Scientist: The target is a FliG C-terminal domain-containing flagellar motor switch protein from the Microgenomates group: MKKYFYSHLITLDILETELDTLILSKEEKKELLDLAHQSIHHTVVDAILSHLSDEDKEIFLRLLAEGNHDKVWEHLNEKTDKIEDKIIEAAEEIKKQLHSDIKKIKGK

The starting design is a 64-residue minibinder: KAKQGKKFFLLLLIYYIFRILFKFLPDGDDDDDDGEYIKEYIEEIIRFLRRLFRLFKRAIKEED

Backbone model:
Amino acid sequence: MKKYFYSHLITLDILETELDTLILSKEEKKELLDLAHQSIHHTVVDAILSHLSDEDKEIFLRLLAEGNHDKVWEHLNEKTDKIEDKIIEAAEEIKKQLHSDIKKIKGK
Amino acid sequence: KAKQGKKFFLLLLIYYIFRILFKFLPDGDDDDDDGEYIKEYIEEIIRFLRRLFRLFKRAIKEED
């Protein structure tokens, strides 16, 4: 499972449990969990970008591409107040949508 | 029903990524001034979306 600079702020436990309710091989479950994790990542990055100027977006994306997590946090904390809360909210929103939509497949 | 679950899950992810990608569409007054890294990030999202479509089509074909 890939780790992102914010991975300590989010959990995938509920999503993993929801995937267990689908009849999937262990390999399929792992693949779908990874794809969902990447989808959440793009949602989180989109939310972060919405709080940055165009100049600061470029810096953020460069640092992100370089894999320098400490510098990513330094940049975000310098430019945006309460960025951790915004990351958590974005991740919770998409996780709630996934949870709800998976339950609809099961008829609840 | 499990096979519909996998296909539906992939379709949900495709929908979510498409919504994000839609936000990067030009507003009509955007010139050639997009930054190098935002363009690269958009391409990364497009590649991920293409991967989701390939997996979705594969899941349809593997259905009994």
């Amino acid at each position: 499972m890939k780790k992102y600079f914010y991975s300590h702020l989010i959990t995938l436990d509920i999503l993993e449990t929801e995937l267990d309710t689908l009849i999937l091989s262990k390999e399929e479950k792992k693949e779908l969990l990874d794809l969902a994790h990447q989808s959440i990542h793009h949602t989180v990055v989109d939310a972060i970008l919405s709080h940055l100027s165009d100049e600061d977006k470029e810096i953020f994306l460069r640092l992100l591409a370089e894999g320098n997590h400490d510098k990513v946090w330094e940049h975000l904390n310098e430019k945006t107040d309460k960025i951790e809360d915004k990351i958590i909210e974005a991740a919770e929103e998409i996780k709630k949508q996934l949870h709800s939509d998976i339950k609809k497949i099961k008829g609840k | 029903k499990a096979k519909q679950g996998k296909k539906f899950f992939l379709l949900l992810l495709i929908y979510y990524i498409f919504r994000i990608l839609f936000k990067f569409l030009p507003d009509g007054d955007d010139d050639d001034d997009d930054g190098e890294y935002i363009k690269e990030y958009i391409e990364e999202i497009i590649r991920f979306l293409r991967r989701l479509f390939r997996l979705f089509k594969r899941a349809i074909k593997e259905e009994d």

Where does it sit?

Colleague: On a largely helical site. The binder's first helix sets Phe9 among target Leu19, Leu32, Leu98 and Ile102, and Tyr16 beside Asp101. Its second helix runs from target Glu58 past His42 to Leu35. All structures and binding effects here come from a prediction model, not from measurement.

Scientist: Do the binder mutations Y41L, E44K, F48W and L52I together do anything to binding?

Colleague: Yes, they weaken predicted binding sharply, leaving no reliable pose. In the parent sequence, Tyr41 hydrogen-bonds to target His42 and touches Val45, Leu49 and Leu61, while binder Phe48 covers target Leu35, Gln38, Ser39 and His42. Reshaping both may spoil the fit.

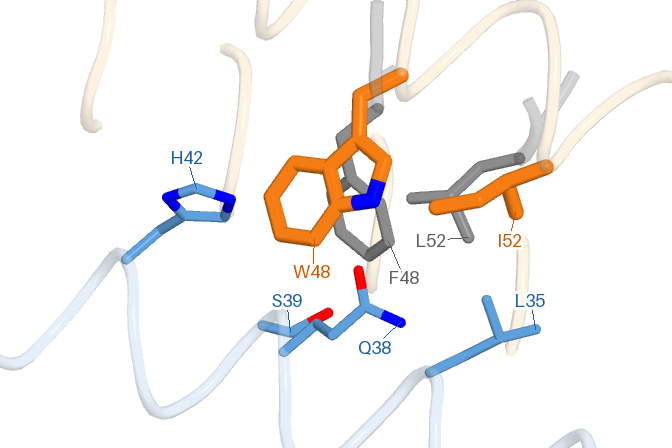
F48W and L52I overlaid on the parent pose near target Leu35 and His42, with old side chains gray, new ones orange and target residues blue. These views use one predicted model apiece and draw its polar contacts as dashes; the discussion ignores those that don't recur across predictions.

Scientist: Does combining K6F, L12I, E36V and E44L help or hurt?

Colleague: It hurts the prediction badly, and the placement becomes uncertain. Phenylalanine cannot replace binder Lys6's salt bridge to target Glu28, though that is only one possible cause.

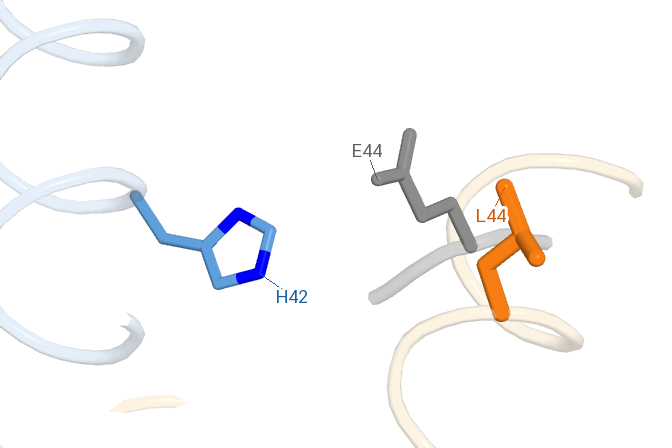
E44L overlaid on the parent pose beside target His42.

Scientist: Is the Y16H, Y41L, I45S, L55Y mutant worth pursuing?

Colleague: No, it is predicted to bind far worse, without a dependable pose. Binder Tyr16 had rested on target Ile94, Gln97 and Leu98 and hydrogen-bonded to Asp101. Shrinking it along with binder Tyr41 and Ile45 plausibly removes too much hydrophobic surface.

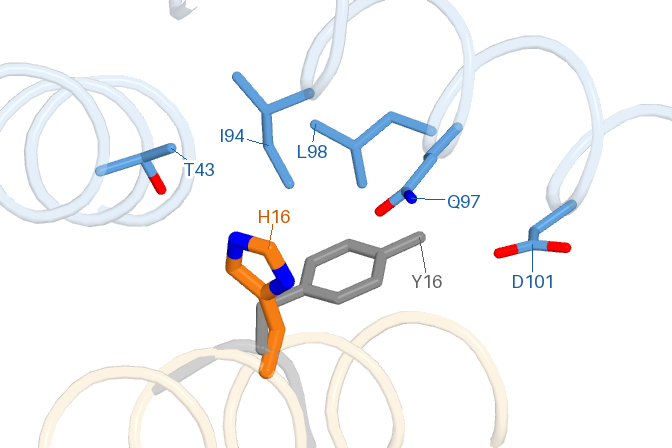
Y16H overlaid on the parent pose near target Ile94, Leu98 and Asp101.

Scientist: Is the L10Q, L12H, F48A, L52F mutant predicted to be the better binder?

Colleague: No, predicted much worse. Binder His12 gains a hydrogen bond to target Asp101, and Phe52 reaches target Gln38, but Ala48 loses the phenylalanine's entire patch. That vacancy is a plausible culprit.

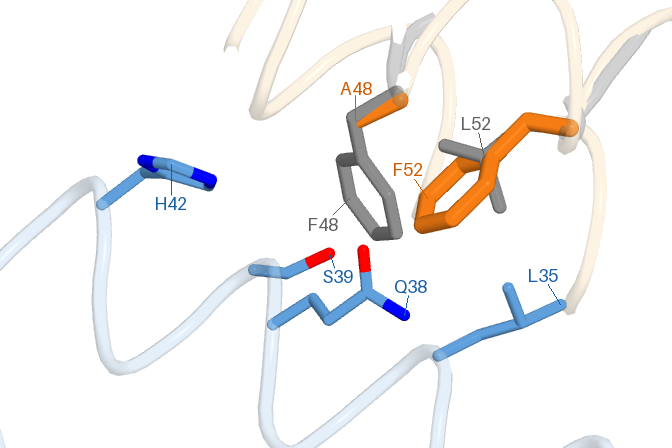
F48A and L52F with target Leu35, Gln38, Ser39 and His42.

Scientist: Would ordering G5Q, I17A, R19Y and E36K together give me a better binder?

Colleague: No, an equivalent one is expected. Binder Gln5 settles against target Leu22 and Ile105 and hydrogen-bonds to Ile23's backbone. Meanwhile, binder Ala17 lets go of target Ser39 and His42, and Tyr19 loses the hydrogen bond to target Gln97. Gains and losses may cancel.

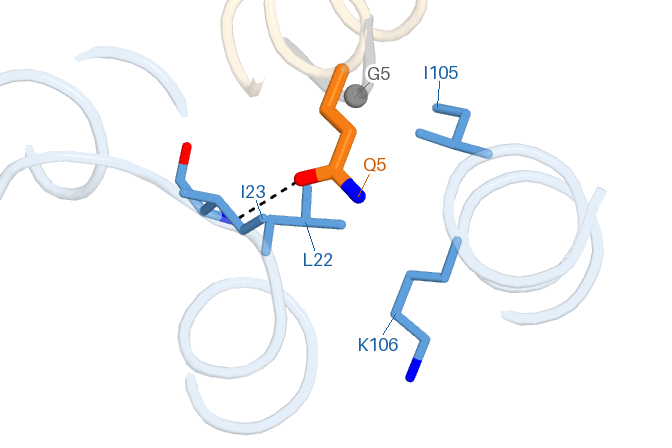
G5Q near target Leu22, Ile23 and Ile105.

Scientist: Would you keep or drop L12R, E36K and I38L?

Colleague: Keep them; predicted binding improves, so this becomes the parent sequence. Binder Arg12 adds a salt bridge to target Asp101, which leucine only rested against. Binder positions 36 and 38 retain their backbone hydrogen bonds to target Glu58. Better charge matching near both acids could explain the gain, but no mutation is tested alone.

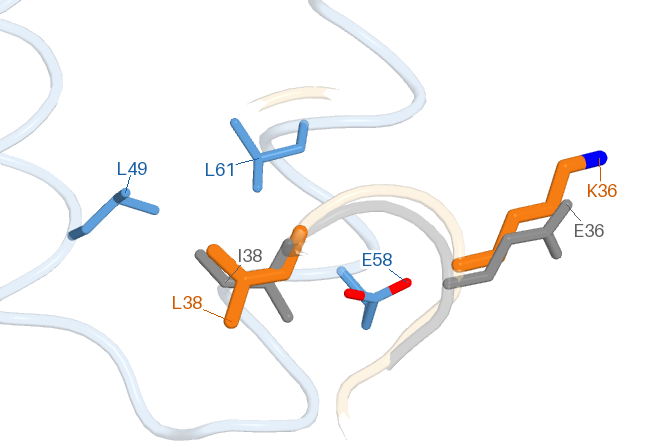
I38L and E36K near target Leu49, Glu58 and Leu61.

Scientist: Do F8Y, L10F, E44P and F48L do anything to binding?

Colleague: Yes, the model has them weakening it greatly. Binder Leu48 keeps only target Gln38, Tyr8 keeps only target Ile105, and Pro44 leaves target His42. Proline may also distort the second helix, since it cannot donate a backbone hydrogen bond.

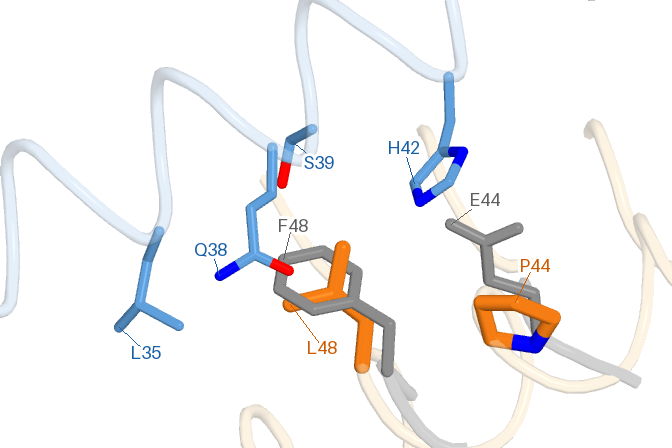
F48L and E44P near target Leu35, Gln38 and His42.

Scientist: Does Y37F with Y41A and L52F help or hurt?

Colleague: It hurts severely in the prediction, and no convincing pose emerges. Alanine is too short to span target His42, Val45, Leu49 and Leu61 as binder Tyr41 does. Together with the Y41L mutants, this suggests the position needs bulk.

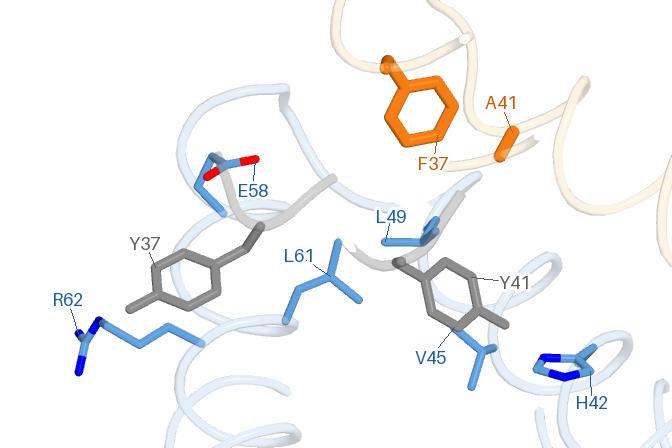
Y41A and Y37F overlaid on the parent pose near target His42, Leu49 and Leu61.

Scientist: Is the K1Q, Y16F, Y37A, E44R mutant worth pursuing?

Colleague: Not for binding, which is predicted to stay about the same. Binder Phe16 loses the hydrogen bond to target Asp101 but still lies on Ile94, Gln97 and Leu98. Binder Ala37 retains its backbone bond to target Glu58. Neither the hydroxyl at 16 nor the ring at 37 seems essential here, although a new salt bridge from binder Arg19 to target Glu93 may compensate.

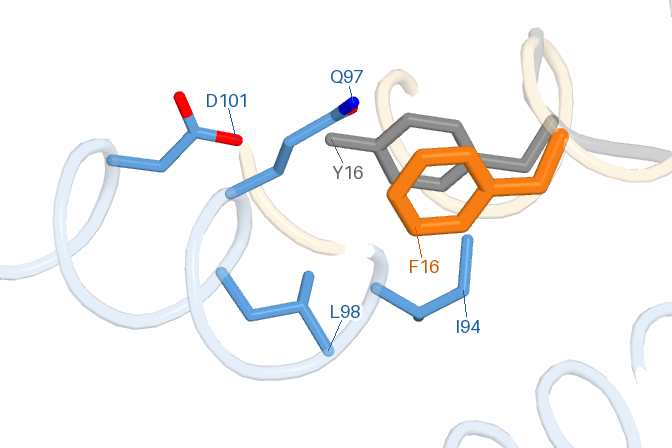
Y16F with target Ile94, Gln97, Leu98 and Asp101.

Scientist: Is the A2M, K6R, I20N, Y37W mutant predicted to bind better?

Colleague: No, predicted worse. Binder Trp37 extends to target Ala65, and Asn20 hydrogen-bonds to target Thr43 and Asp46. However, binder Arg6 lacks lysine's salt bridges to target Glu28 and Glu31, and binder Lys23 loses its bridge to Asp46. Those losses may outweigh the additions.

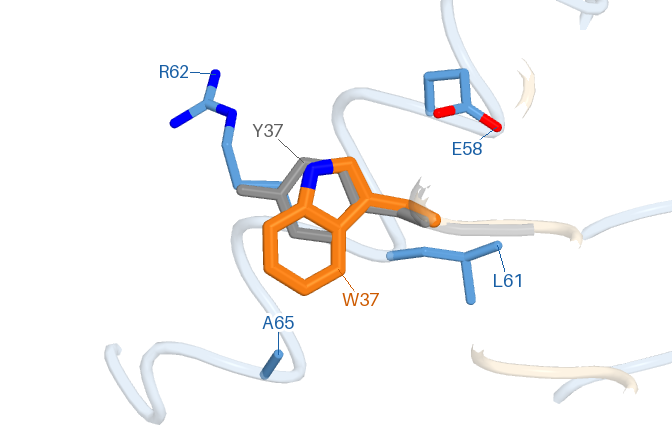
Y37W near target Glu58, Leu61, Arg62 and Ala65.

Scientist: Would ordering A2G, K3Q, G5Q and Y41W give me a better binder?

Colleague: Yes, a better one by prediction, and it becomes the parent sequence. Binder Trp41 gives up target His42 but adds Asp46 while keeping Val45, Leu49 and Leu61, a mostly hydrophobic patch suited to a broad ring. Binder Gln3 hydrogen-bonds to target Glu28, and Gln5 again engages target Leu22, Ile23 and Ile105. Either region could supply the gain.

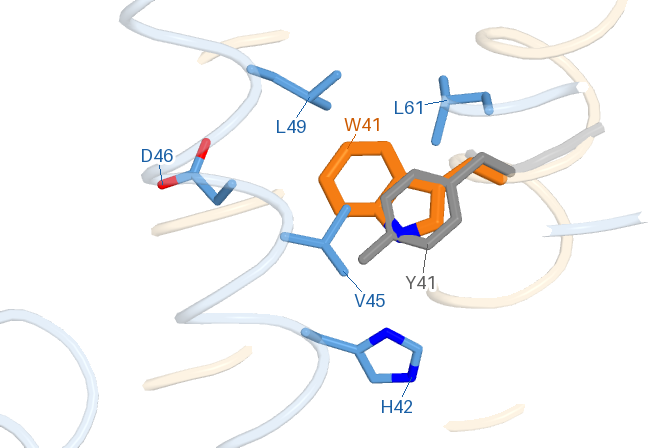
Y41W with target His42, Val45, Asp46, Leu49 and Leu61.

Scientist: Would you keep or drop Y16F, I20L, Y37S and L38P?

Colleague: Drop them; predicted binding suffers heavily and the pose is unresolved. Y16F was tolerated earlier, so suspicion falls more on the others. Proline at binder position 38 lacks the amide hydrogen that probably bonds to target Glu58.

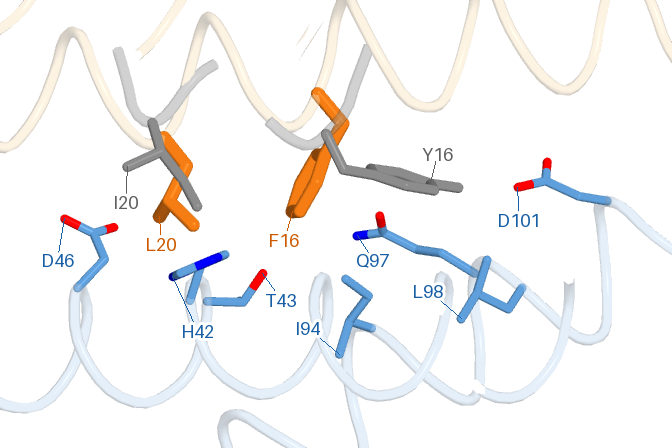
Y16F and I20L overlaid on the parent pose near target Thr43, Asp46 and Asp101.

Scientist: Do R12K, K36M, I45V and F48L do anything to binding?

Colleague: Not really, they are neutral in the model. Binder Lys12 loses the salt bridge to target Asp101 and Leu48 touches only target Gln38, while binder Trp41 gains a hydrogen bond to target His42. So neither that bridge nor a ring at 48 looks indispensable, and F48L alone may not explain the earlier drop with E44P.

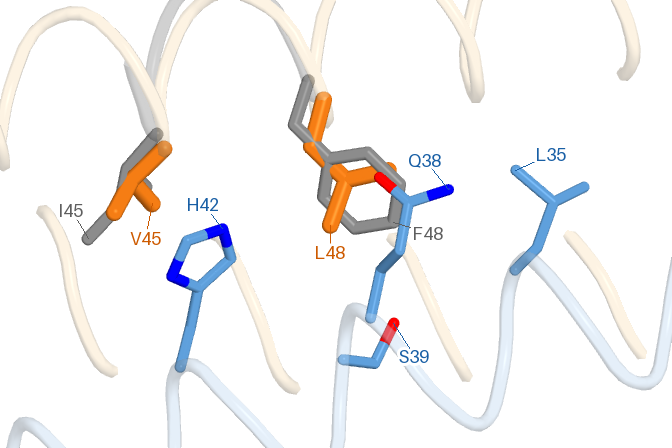
F48L and I45V near target Leu35, Gln38 and His42.

Scientist: Does combining I20V, F24L, I45V and L55R help or hurt?

Colleague: Neither, as computed. Binder Val20 leaves target His42 but stays on Thr43 and Asp46, and Val45 still touches target His42. Binder Arg55 trades packing on target Glu31 and Leu35 for a salt bridge to Glu31, apparently a fair exchange.

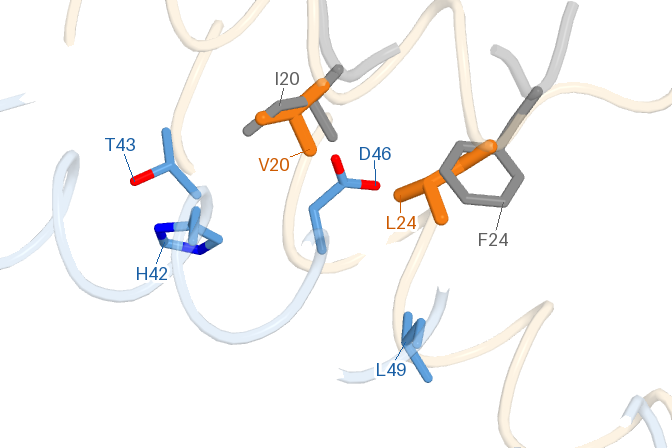
I20V and F24L near target His42, Thr43, Asp46 and Leu49.

Scientist: Is the Q5M, Y16W, I17Y, Y37W mutant worth pursuing?

Colleague: No, predicted binding is far worse. Binder Trp16 shifts from target Leu98 and Asp101 toward Thr43 and Glu93, Met5 loses the bond to target Ile23's backbone, and binder Lys6 parts from target Glu28. Larger rings at 16 and 17 may unseat the first helix, despite Tyr17's new hydrogen bond to target His42.

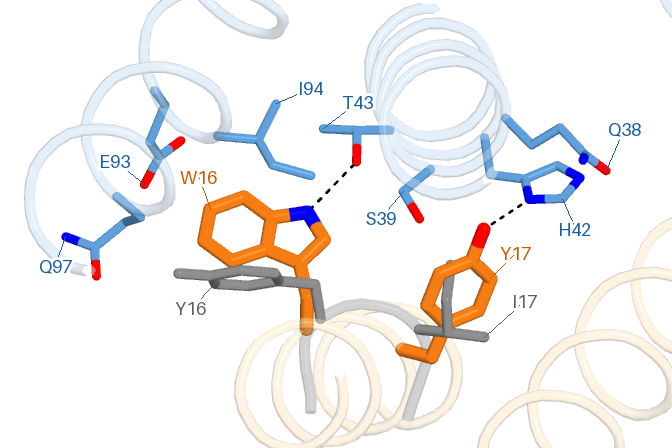
Y16W and I17Y near target Ser39, His42, Thr43 and Glu93.

Scientist: Is the Q3K, F9M, G35N, Y37W mutant predicted to be the better binder?

Colleague: No, predicted worse. Binder Met9 misses target Leu19, Ala36 and Leu98, suggesting it fills the pocket less well than phenylalanine. Binder Lys3 loses the bond to target Glu28, and positions 36 to 38 lose their backbone bonds to target Glu58.

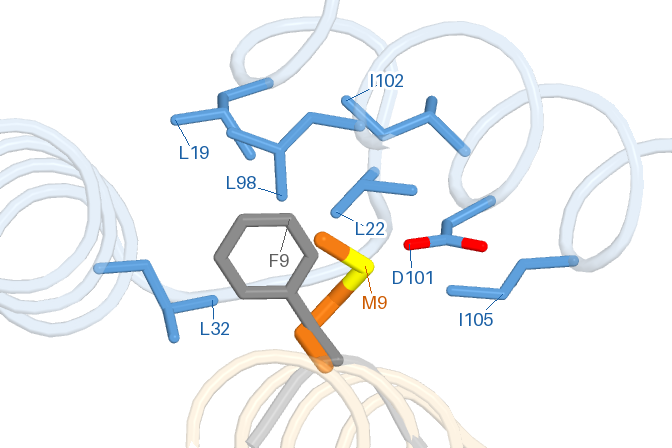
F9M among target Leu19, Leu32, Leu98 and Ile102.

Scientist: Which design comes out best overall?

Colleague: The one carrying A2G, K3Q, G5Q, L12R, E36K, I38L and Y41W, predicted to bind better than the start through a confidently modelled interface: KGQQQKKFFLLRLIYYIFRILFKFLPDGDDDDDDGKYLKEWIEEIIRFLRRLFRLFKRAIKEED

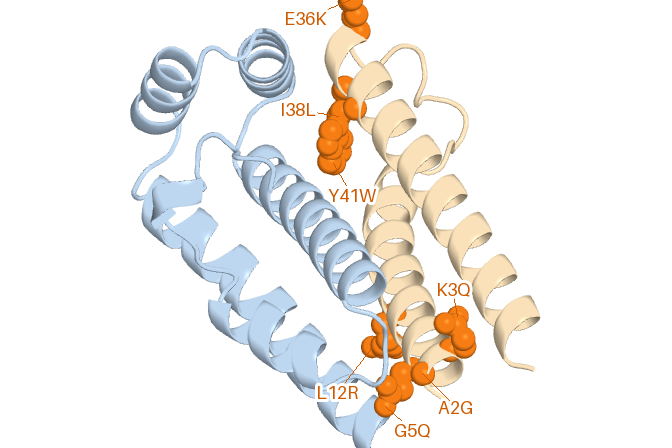
The final complex, with the target pale blue, the binder pale orange and side chains changed from the start as orange spheres.

Scientist: What does this target want from a binder?

Colleague: The predictions favor aromatic anchors: binder Phe9 in the pocket around target Leu32 and Leu98, tyrosine or phenylalanine at 16 against target Ile94, and tryptophan or tyrosine at 41 over target Val45, Leu49 and Leu61. Binder position 48 seems to accept phenylalanine or leucine, and 20 and 45 isoleucine or valine.

Around those, they favor binder Lys6, Arg12 and Lys23 facing target Glu28, Asp101 and Asp46, glutamines at 3 and 5, and a backbone at 36 to 38 free to bond with target Glu58.

They disfavor small residues at binder positions 41 and 48, proline in the second helix, and tryptophan at 16 or 37. Because the mutations always came in groups, each of these preferences is an inference.